Interviewer: The target is a single-stranded DNA endonuclease from Alphaproteobacteria: MTLLTPELRAQLIANAADPRGDHLPVAKFFNPMGAGVWLATMLEPDGDTLHGIADLDMDYVDYGLFSLAELQGLDVGLQLGVERDILFETTAPISVWIDIADIAGGIRAAERIIARLEREG

The starting design is a 65-residue minibinder: SMRELFESLKAQAEYMARVFDKELGELTIAKLEEAYANGDVEELEELGKIIAKLMAFYNRLQAQN

Here is the predicted structure of the unmutated complex.
């Protein structure tokens, strides 16, 4: 199963043309059975290397690179894999996500706070 | 002085708790208090940069309203 639509893939690749930009996260992936949230901003021309942040419930958010193929190959139990949140949208750039996640203790906490701010503001 | 820096940043985080987000502001205050107790000036300065960035983001959200 692919985690990306053609539109998301195109946006992620377009963002990679400006690799120093403070991009909005384009896609959110999550483990439906437990810990694990990934936000992606860019996809390298190899079609596999995503840039973004990952929170595996290890007391920090990991900014860096992760493999699309590895995410698509994970078995998280009950015949489930990593899923894409099809309702995910944000106006917060990745740097804001990183800072709030660092203060609040993870991407899920940052998401709750940012969603509250975007709805009210 | 380090105490003056801390007091200024704490006041900014208290304002952030009131207008931006109560949870985020209170967590920021806790990090400021920990850094101050540890004598960690670099962490206080880093938190100051974060507070400024978050308030700028808040102002952008208000302008889009």
């Amino acid at each position: 199963m692919t985690l990306l639509t053609p539109e998301l893939r195109a946006q992620l690749i377009a963002n990679a043309a400006d690799p120093r930009g403070d991009h909005l996260p384009v896609a959110k992936f999550f483990n439906p059975m437990g810990a694990g949230v990934w936000l992606a901003t860019m996809l390298e021309p190899d079609g596999d290397t995503l840039h973004g942040i990952a929170d595996l419930d290890m007391d920090y958010v990991d900014y860096g690179l992760f493999s699309l193929a590895e995410l698509q190959g994970l078995d998280v139990g009950l015949q489930l894999g990593v899923e894409r949140d099809i309702l995910f949208e944000t106006t917060a750039p990745i740097s804001v996500w990183i800072d709030i996640a660092d203060i609040a203790g993870g991407i899920r906490a940052a998401e709750r706070i940012i969603a509250r701010l975007e709805r009210e503001g | 002085s380090m105490r003056e820096l801390f007091e200024s940043l704490k006041a900014q985080a208290e304002y952030m708790a009131r207008v931006f987000d109560k949870e985020l502001g209170e967590l920021t205050i806790a990090k400021l208090e920990e850094a101050y107790a540890n004598g960690d000036v670099e962490e206080l300065e880093e938190l100051g940069k974060i507070i400024a960035k978050l308030m700028a983001f808040y102002n952008r959200l208000q302008a889009q309203n």

Where do they meet?

Designer: At a mostly helical site between target residues 91 and 121, so any lower number belongs to the binder. The target offers hydrophobic side chains, including Val96, Ile100, Ile103, Ile113 and Leu117, alongside charged Asp99, Arg112 and Arg116. Every structure and binding outcome here is computed rather than measured. Each mutant is compared with the reference, the best design so far.

Interviewer: What does K31Y+I50L+L54M do to the starting design?

Designer: The predicted effect is negative. All three positions keep their target partners, and Met54 adds Asp99, but the binder's Glu23 loses its salt bridges to Arg112 and Arg116 and its contact with Ile113. That may be the cost, though no single mutation can be blamed.

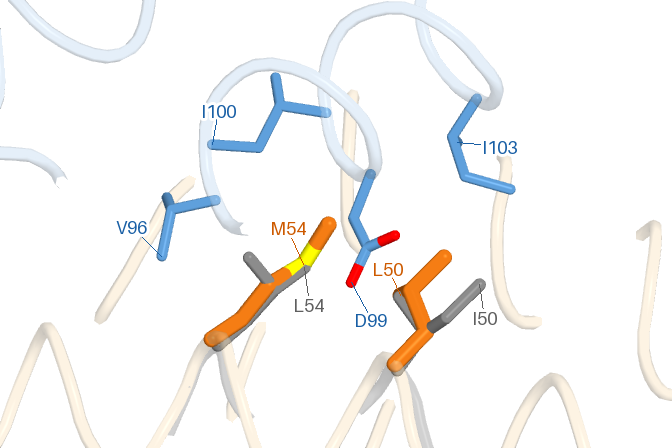
L54M and I50L near target Asp99, Ile100 and Ile103, with old side chains gray, new ones orange and target residues blue. Throughout, dashed lines are the polar contacts of just the one model drawn; the description keeps to bonds found in a majority of the models.

Interviewer: And D21I?

Designer: Computed binding goes down sharply. Asp21, in the loop between the binder's first two helices, forms a salt bridge with target Arg116. Isoleucine touches Arg116 and Leu117 but has no charge to offer, and Glu23 loses its own bridge to Arg116. That arginine seems to need a polar partner.

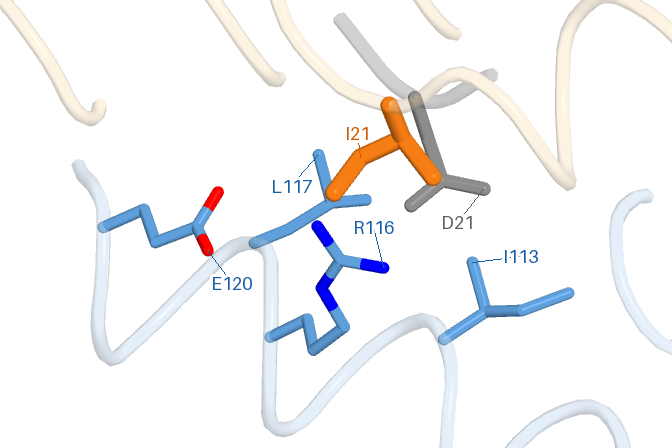
D21I beside target Ile113, Arg116 and Leu117.

Interviewer: How does L27M+K31M+K53Y fare?

Designer: It is far inferior by the score. In the reference, Leu27 meets target Ala104, Lys31 lies against Ile103, and Lys53 pairs with Asp99. The mutant cannot be placed reliably on the target, so there are no new contacts to interpret.

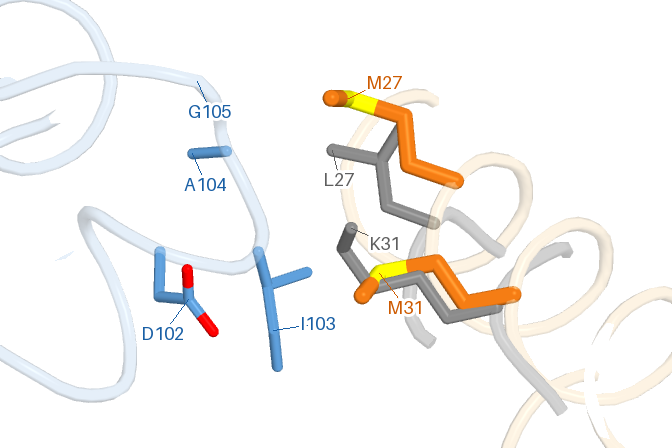
L27M and K31M with target Asp102, Ile103 and Ala104.

Interviewer: What about L24F+L27H+K53L?

Designer: It is much less likely to bind, by the model. It enlarges Leu24, which sits among target Ile100, Ile103 and Ile113, makes position 27 more polar, and removes the charge facing Asp99. Any of these could matter, but the predicted complex is too uncertain to say.

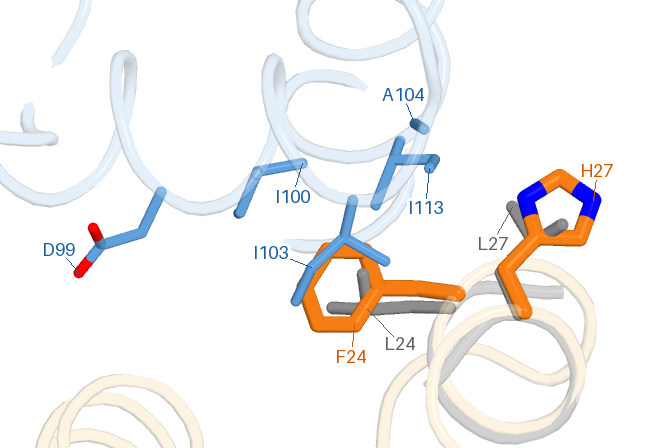
L24F and L27H, laid onto the reference pose, near target Ile100, Ile103, Ala104 and Ile113.

Interviewer: And L24E+F57W+L61F?

Designer: This is predicted to impair binding severely, again with no dependable placement. Glutamate would put a charge among the target's isoleucines, while larger side chains replace Phe57, against Ala92, Pro93 and Val96, and Leu61, against Leu117. Buried charge is a plausible cause, but it isn't isolated.

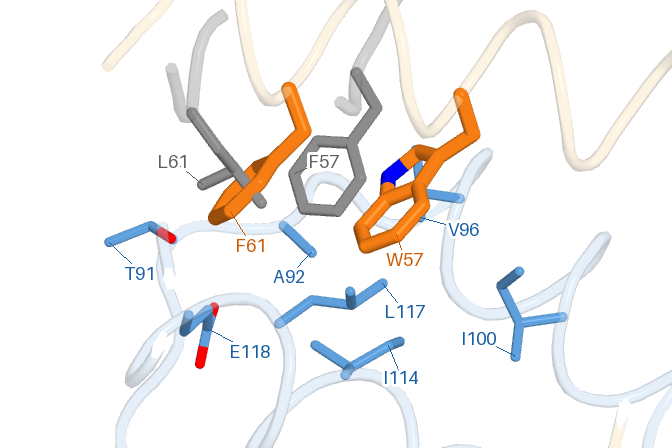
F57W and L61F with target Ala92, Val96 and Leu117.

Interviewer: What happens with F20W?

Designer: Computed binding goes up, and this mutant replaces the starting design as the reference. Phe20, in the binder's first helix, rests on target Leu117, which tryptophan only grazes. However, binder Tyr58 now reaches Leu117 and Leu61 reaches Glu118, so the benefit may come indirectly, through the third helix.

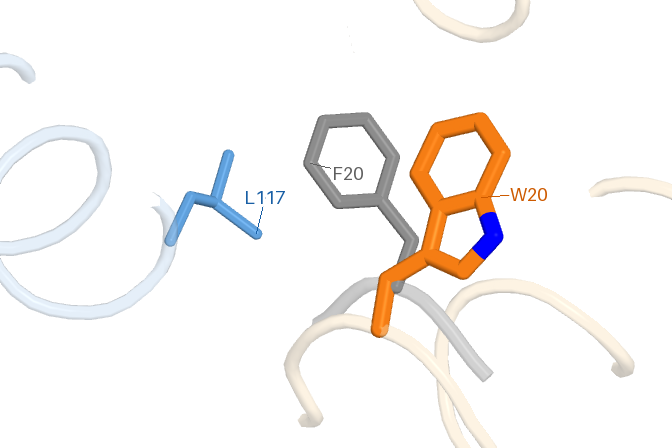
F20W beside target Leu117.

Interviewer: With Trp20 in place, what does I50A do?

Designer: The predicted effect is about neutral, so the reference keeps Ile50. Alanine touches target Asp99 just as isoleucine does, suggesting that the extra carbons at this third-helix position contribute little.

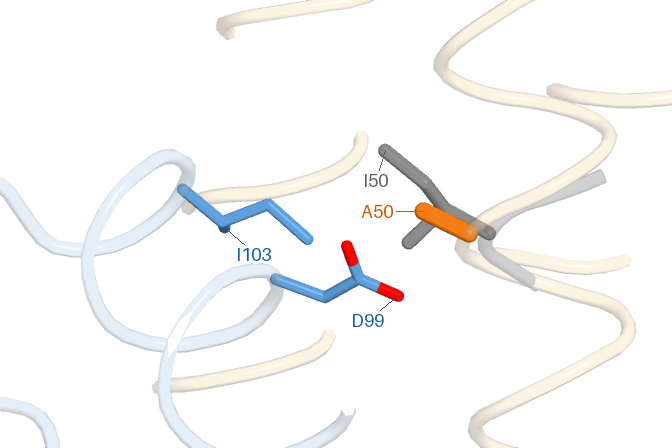
I50A near target Asp99 and Ile103.

Interviewer: And N65Q, at the binder's tip?

Designer: Computed binding is essentially unchanged, and Asn65 stays. Both amides touch target Gly121 and hydrogen-bond to its backbone, so the chain end appears to accommodate the extra length.

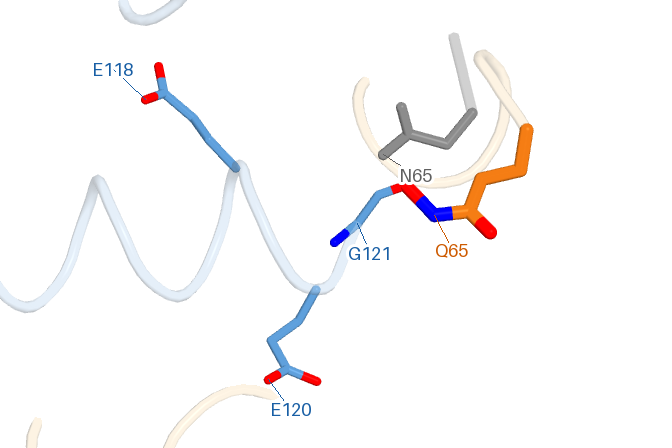
N65Q with target Glu118, Glu120 and Gly121.

Interviewer: How about L24Y?

Designer: The predicted effect is strongly negative. Tyrosine keeps leucine's contacts with the target isoleucines and adds Ala104, but its neighbours in the second helix suffer. Leu27 loses Ala104, and Glu23 loses Ile113 and its bridge to Arg116. The ring probably displaces that helix, and a new bridge from Asp21 to Arg112 doesn't compensate.

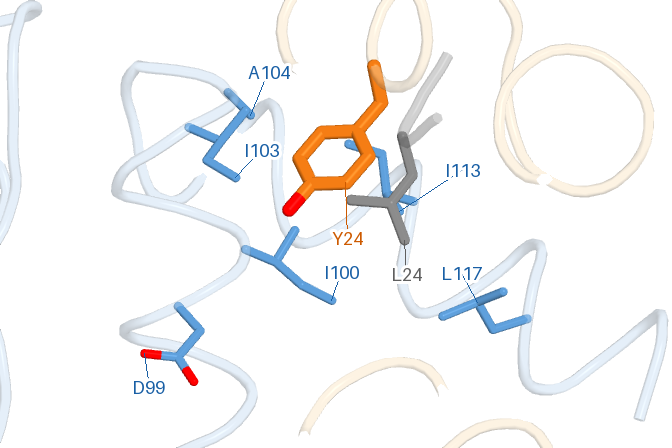
L24Y among target Ile100, Ile103, Ala104 and Ile113.

Interviewer: What does D21Y give?

Designer: A mutant far inferior by the score. Tyrosine lies against target Ile113, Arg116 and Leu117, but the salt bridges to Arg116 from positions 21 and 23 disappear. As with isoleucine, nonpolar contact seems a poor substitute for the acid.

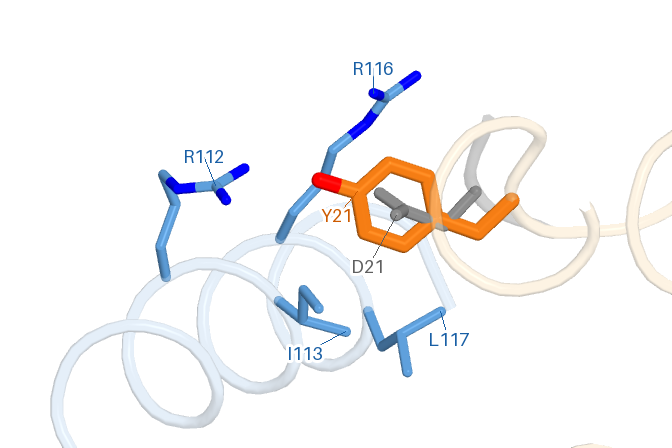
D21Y beside target Ile113, Arg116 and Leu117.

Interviewer: And D21L+K53T+Q62I?

Designer: Computed binding goes down steeply. Leu21 touches target Arg116 without pairing its charge, and Thr53 only brushes Asp99, where lysine forms a salt bridge. Position 62 hardly reaches Gly121 either way. The result fits the other Asp21 replacements, though binder Leu24, Tyr58 and Leu61 also lose contacts.

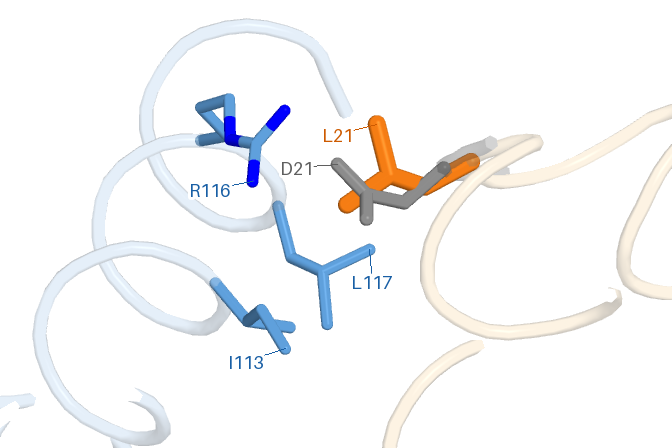
D21L near target Ile113, Arg116 and Leu117.

Interviewer: What about L24W?

Designer: It is predicted to impair binding greatly. Tryptophan keeps target Ile103 and Ile113 but loses Ile100, and binder Glu23 and Leu27 give up the same contacts as with tyrosine. This hydrophobic spot apparently has too little room for a large ring.

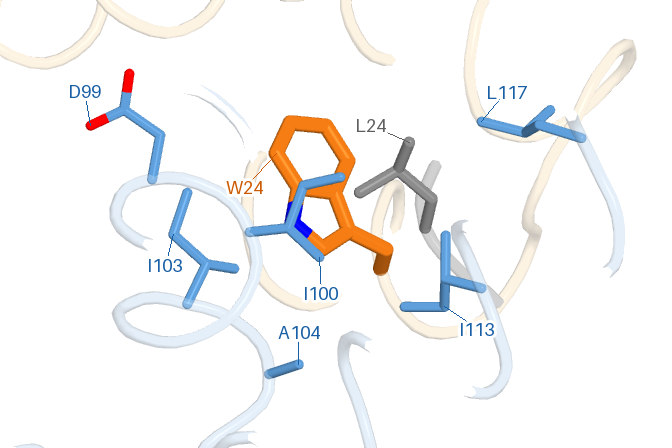
L24W among target Ile100, Ile103 and Ile113.

Interviewer: How does L24M+Y58I+N65E compare?

Designer: By the model, it is far less likely to bind. Met24 trades target Ile103 for Leu117, Ile58 keeps the contact with Leu117, and Glu65 loses the hydrogen bond to the Gly121 backbone. A charged glutamate side chain cannot donate a hydrogen bond as an amide can, but each mutation's share is unclear.

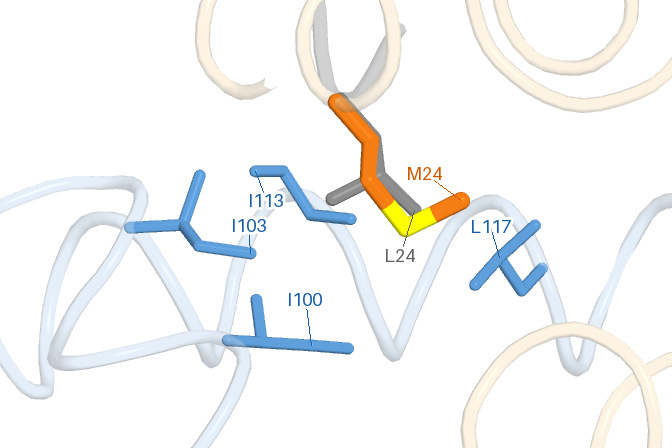
L24M with target Ile100, Ile103, Ile113 and Leu117.

Interviewer: And L61Y?

Designer: It is about level by the score, so Leu61 stays. Tyrosine retains target Leu117 and Glu118 and extends to Gly121, while binder Asn65 loses its hydrogen bond there. The gains, including extra packing by Trp20, may simply offset that loss.

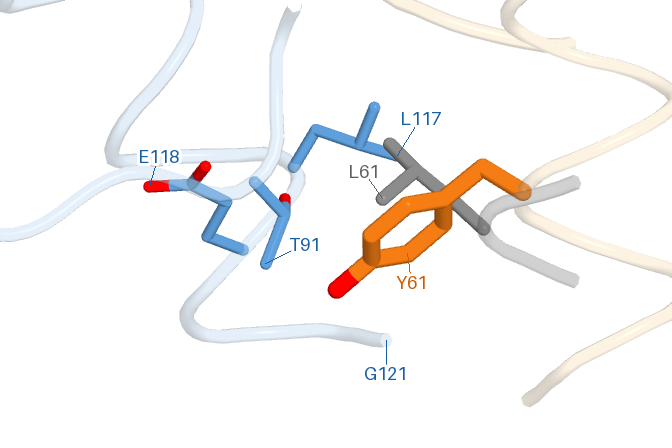
L61Y beside target Leu117, Glu118 and Gly121.

Interviewer: What happens with I50Y?

Designer: Computed binding goes down a long way. Tyrosine still touches target Asp99, but binder Leu24 loses Ile103. Since alanine is tolerated here, the ring's bulk may be keeping the binder from seating closely.

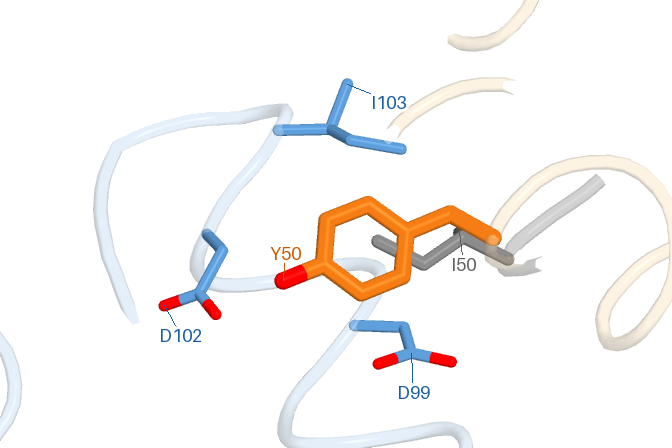
I50Y near target Asp99, Asp102 and Ile103.

Interviewer: And E23Q?

Designer: Predicted binding holds roughly steady, and Glu23 is kept. Glutamine gives up the salt bridges to target Arg112 and Arg116, yet hydrogen-bonds to Arg116 and stays against Ile113. A polar group with enough reach seems sufficient here, even uncharged.

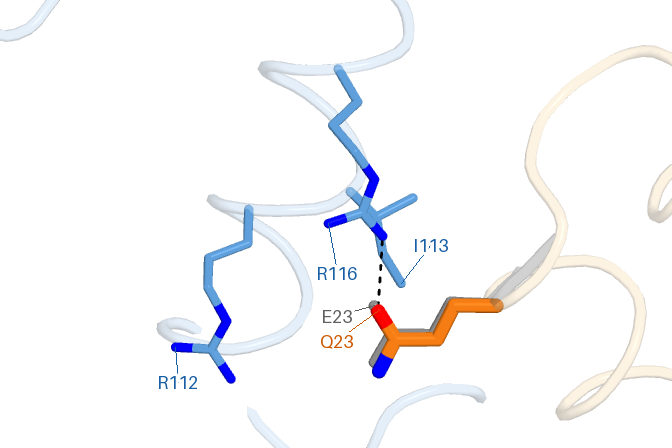
E23Q with target Arg112, Ile113 and Arg116.

Interviewer: What does E23D+L27I+K53G do?

Designer: It is predicted to impair binding. The shorter Asp23 makes no lasting target contact, Ile27 shifts from Ala104 to Ile103, and Gly53 loses Ser95 and Asp99. Binder Trp20 gains contacts without making up the difference. Lost reach could explain this, as could glycine loosening the third helix.

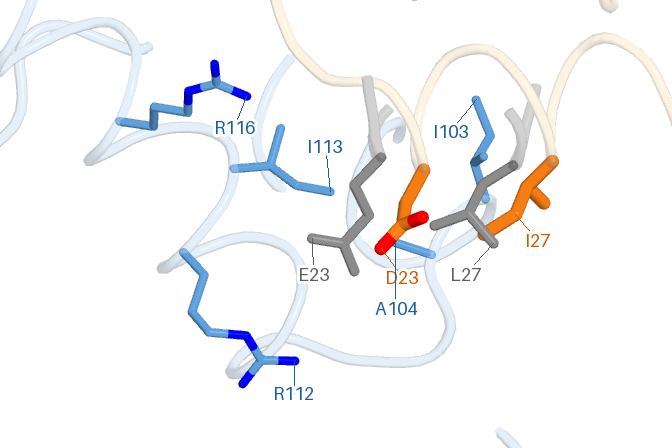
E23D and L27I near target Ile103, Ala104, Arg112 and Arg116.

Interviewer: How about L24M+I50K+L54M?

Designer: It is inferior by the score. Met24 keeps leucine's partners, Lys50 adds target Ile103 and a salt bridge to Asp102, and Met54 adds Ile103 while retaining Ile100. Binder Leu61 loses Glu118, but with so much gained, the contacts don't readily explain the outcome.

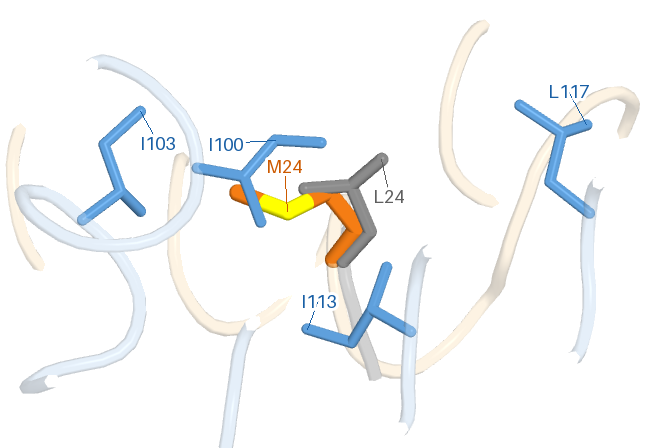
L24M among target Ile100, Ile103 and Ile113.

Interviewer: And I50A+K53R+R60W?

Designer: The predicted effect is positive, and all three mutations join Trp20 in the reference. Ala50 still touches target Asp99, and Arg53 preserves the salt bridge there while losing Ser95. Where Arg60 only skims Pro93, Trp60 rests on Thr91, and binder Leu54 gains Val96 and Asp99. The third helix may sit more snugly. I50A alone is neutral, so the gain probably involves K53R, R60W or the combination.

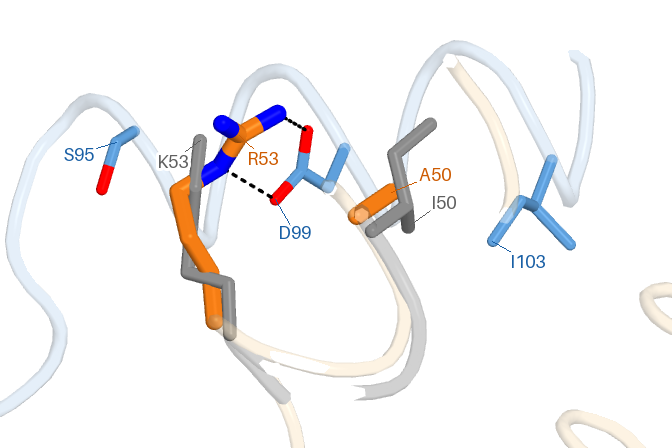
K53R and I50A with target Ser95, Asp99 and Ile103.

Interviewer: Which design comes out best overall?

Designer: The one carrying F20W+I50A+K53R+R60W, which is far superior to the start by the score and has a confidently predicted interface: SMRELFESLKAQAEYMARVWDKELGELTIAKLEEAYANGDVEELEELGKAIARLMAFYNWLQAQN

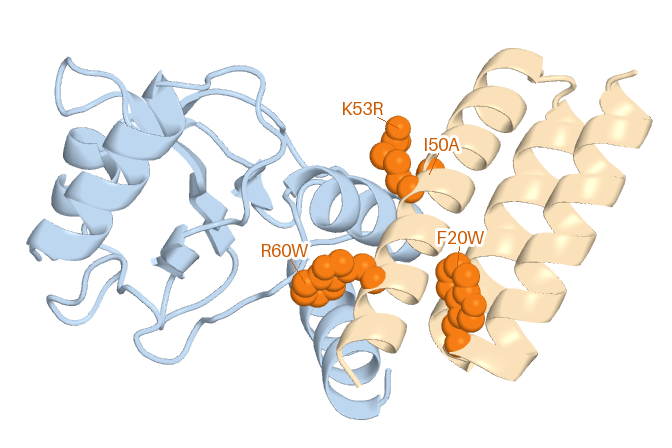
The final complex, with the target pale blue, the binder pale orange and the side chains changed by F20W+I50A+K53R+R60W as orange spheres.

Interviewer: So what does this target want from a binder?

Designer: The predictions favor a closely fitted hydrophobic centre with polar partners for the surrounding charges. The clearest preferences are leucine at binder position 24, among target Ile100, Ile103 and Ile113, and aspartate at 21, facing Arg116. Position 23 accepts glutamate or glutamine, both long enough to reach that arginine.

They also favor tryptophan at 20 and, as a set, alanine at 50, arginine at 53 opposite target Asp99, and tryptophan at 60 against Thr91. The binder's Leu27, Leu54, Phe57, Tyr58 and Leu61 extend the hydrophobic face, though their individual importance is less certain. Position 61 tolerates tyrosine, and 65 takes either amide.

What the predictions disfavor is a large ring at 24 or 50, or a hydrophobic replacement for Asp21. A side chain that touches more of this target can still lower computed binding when its neighbours lose their own contacts.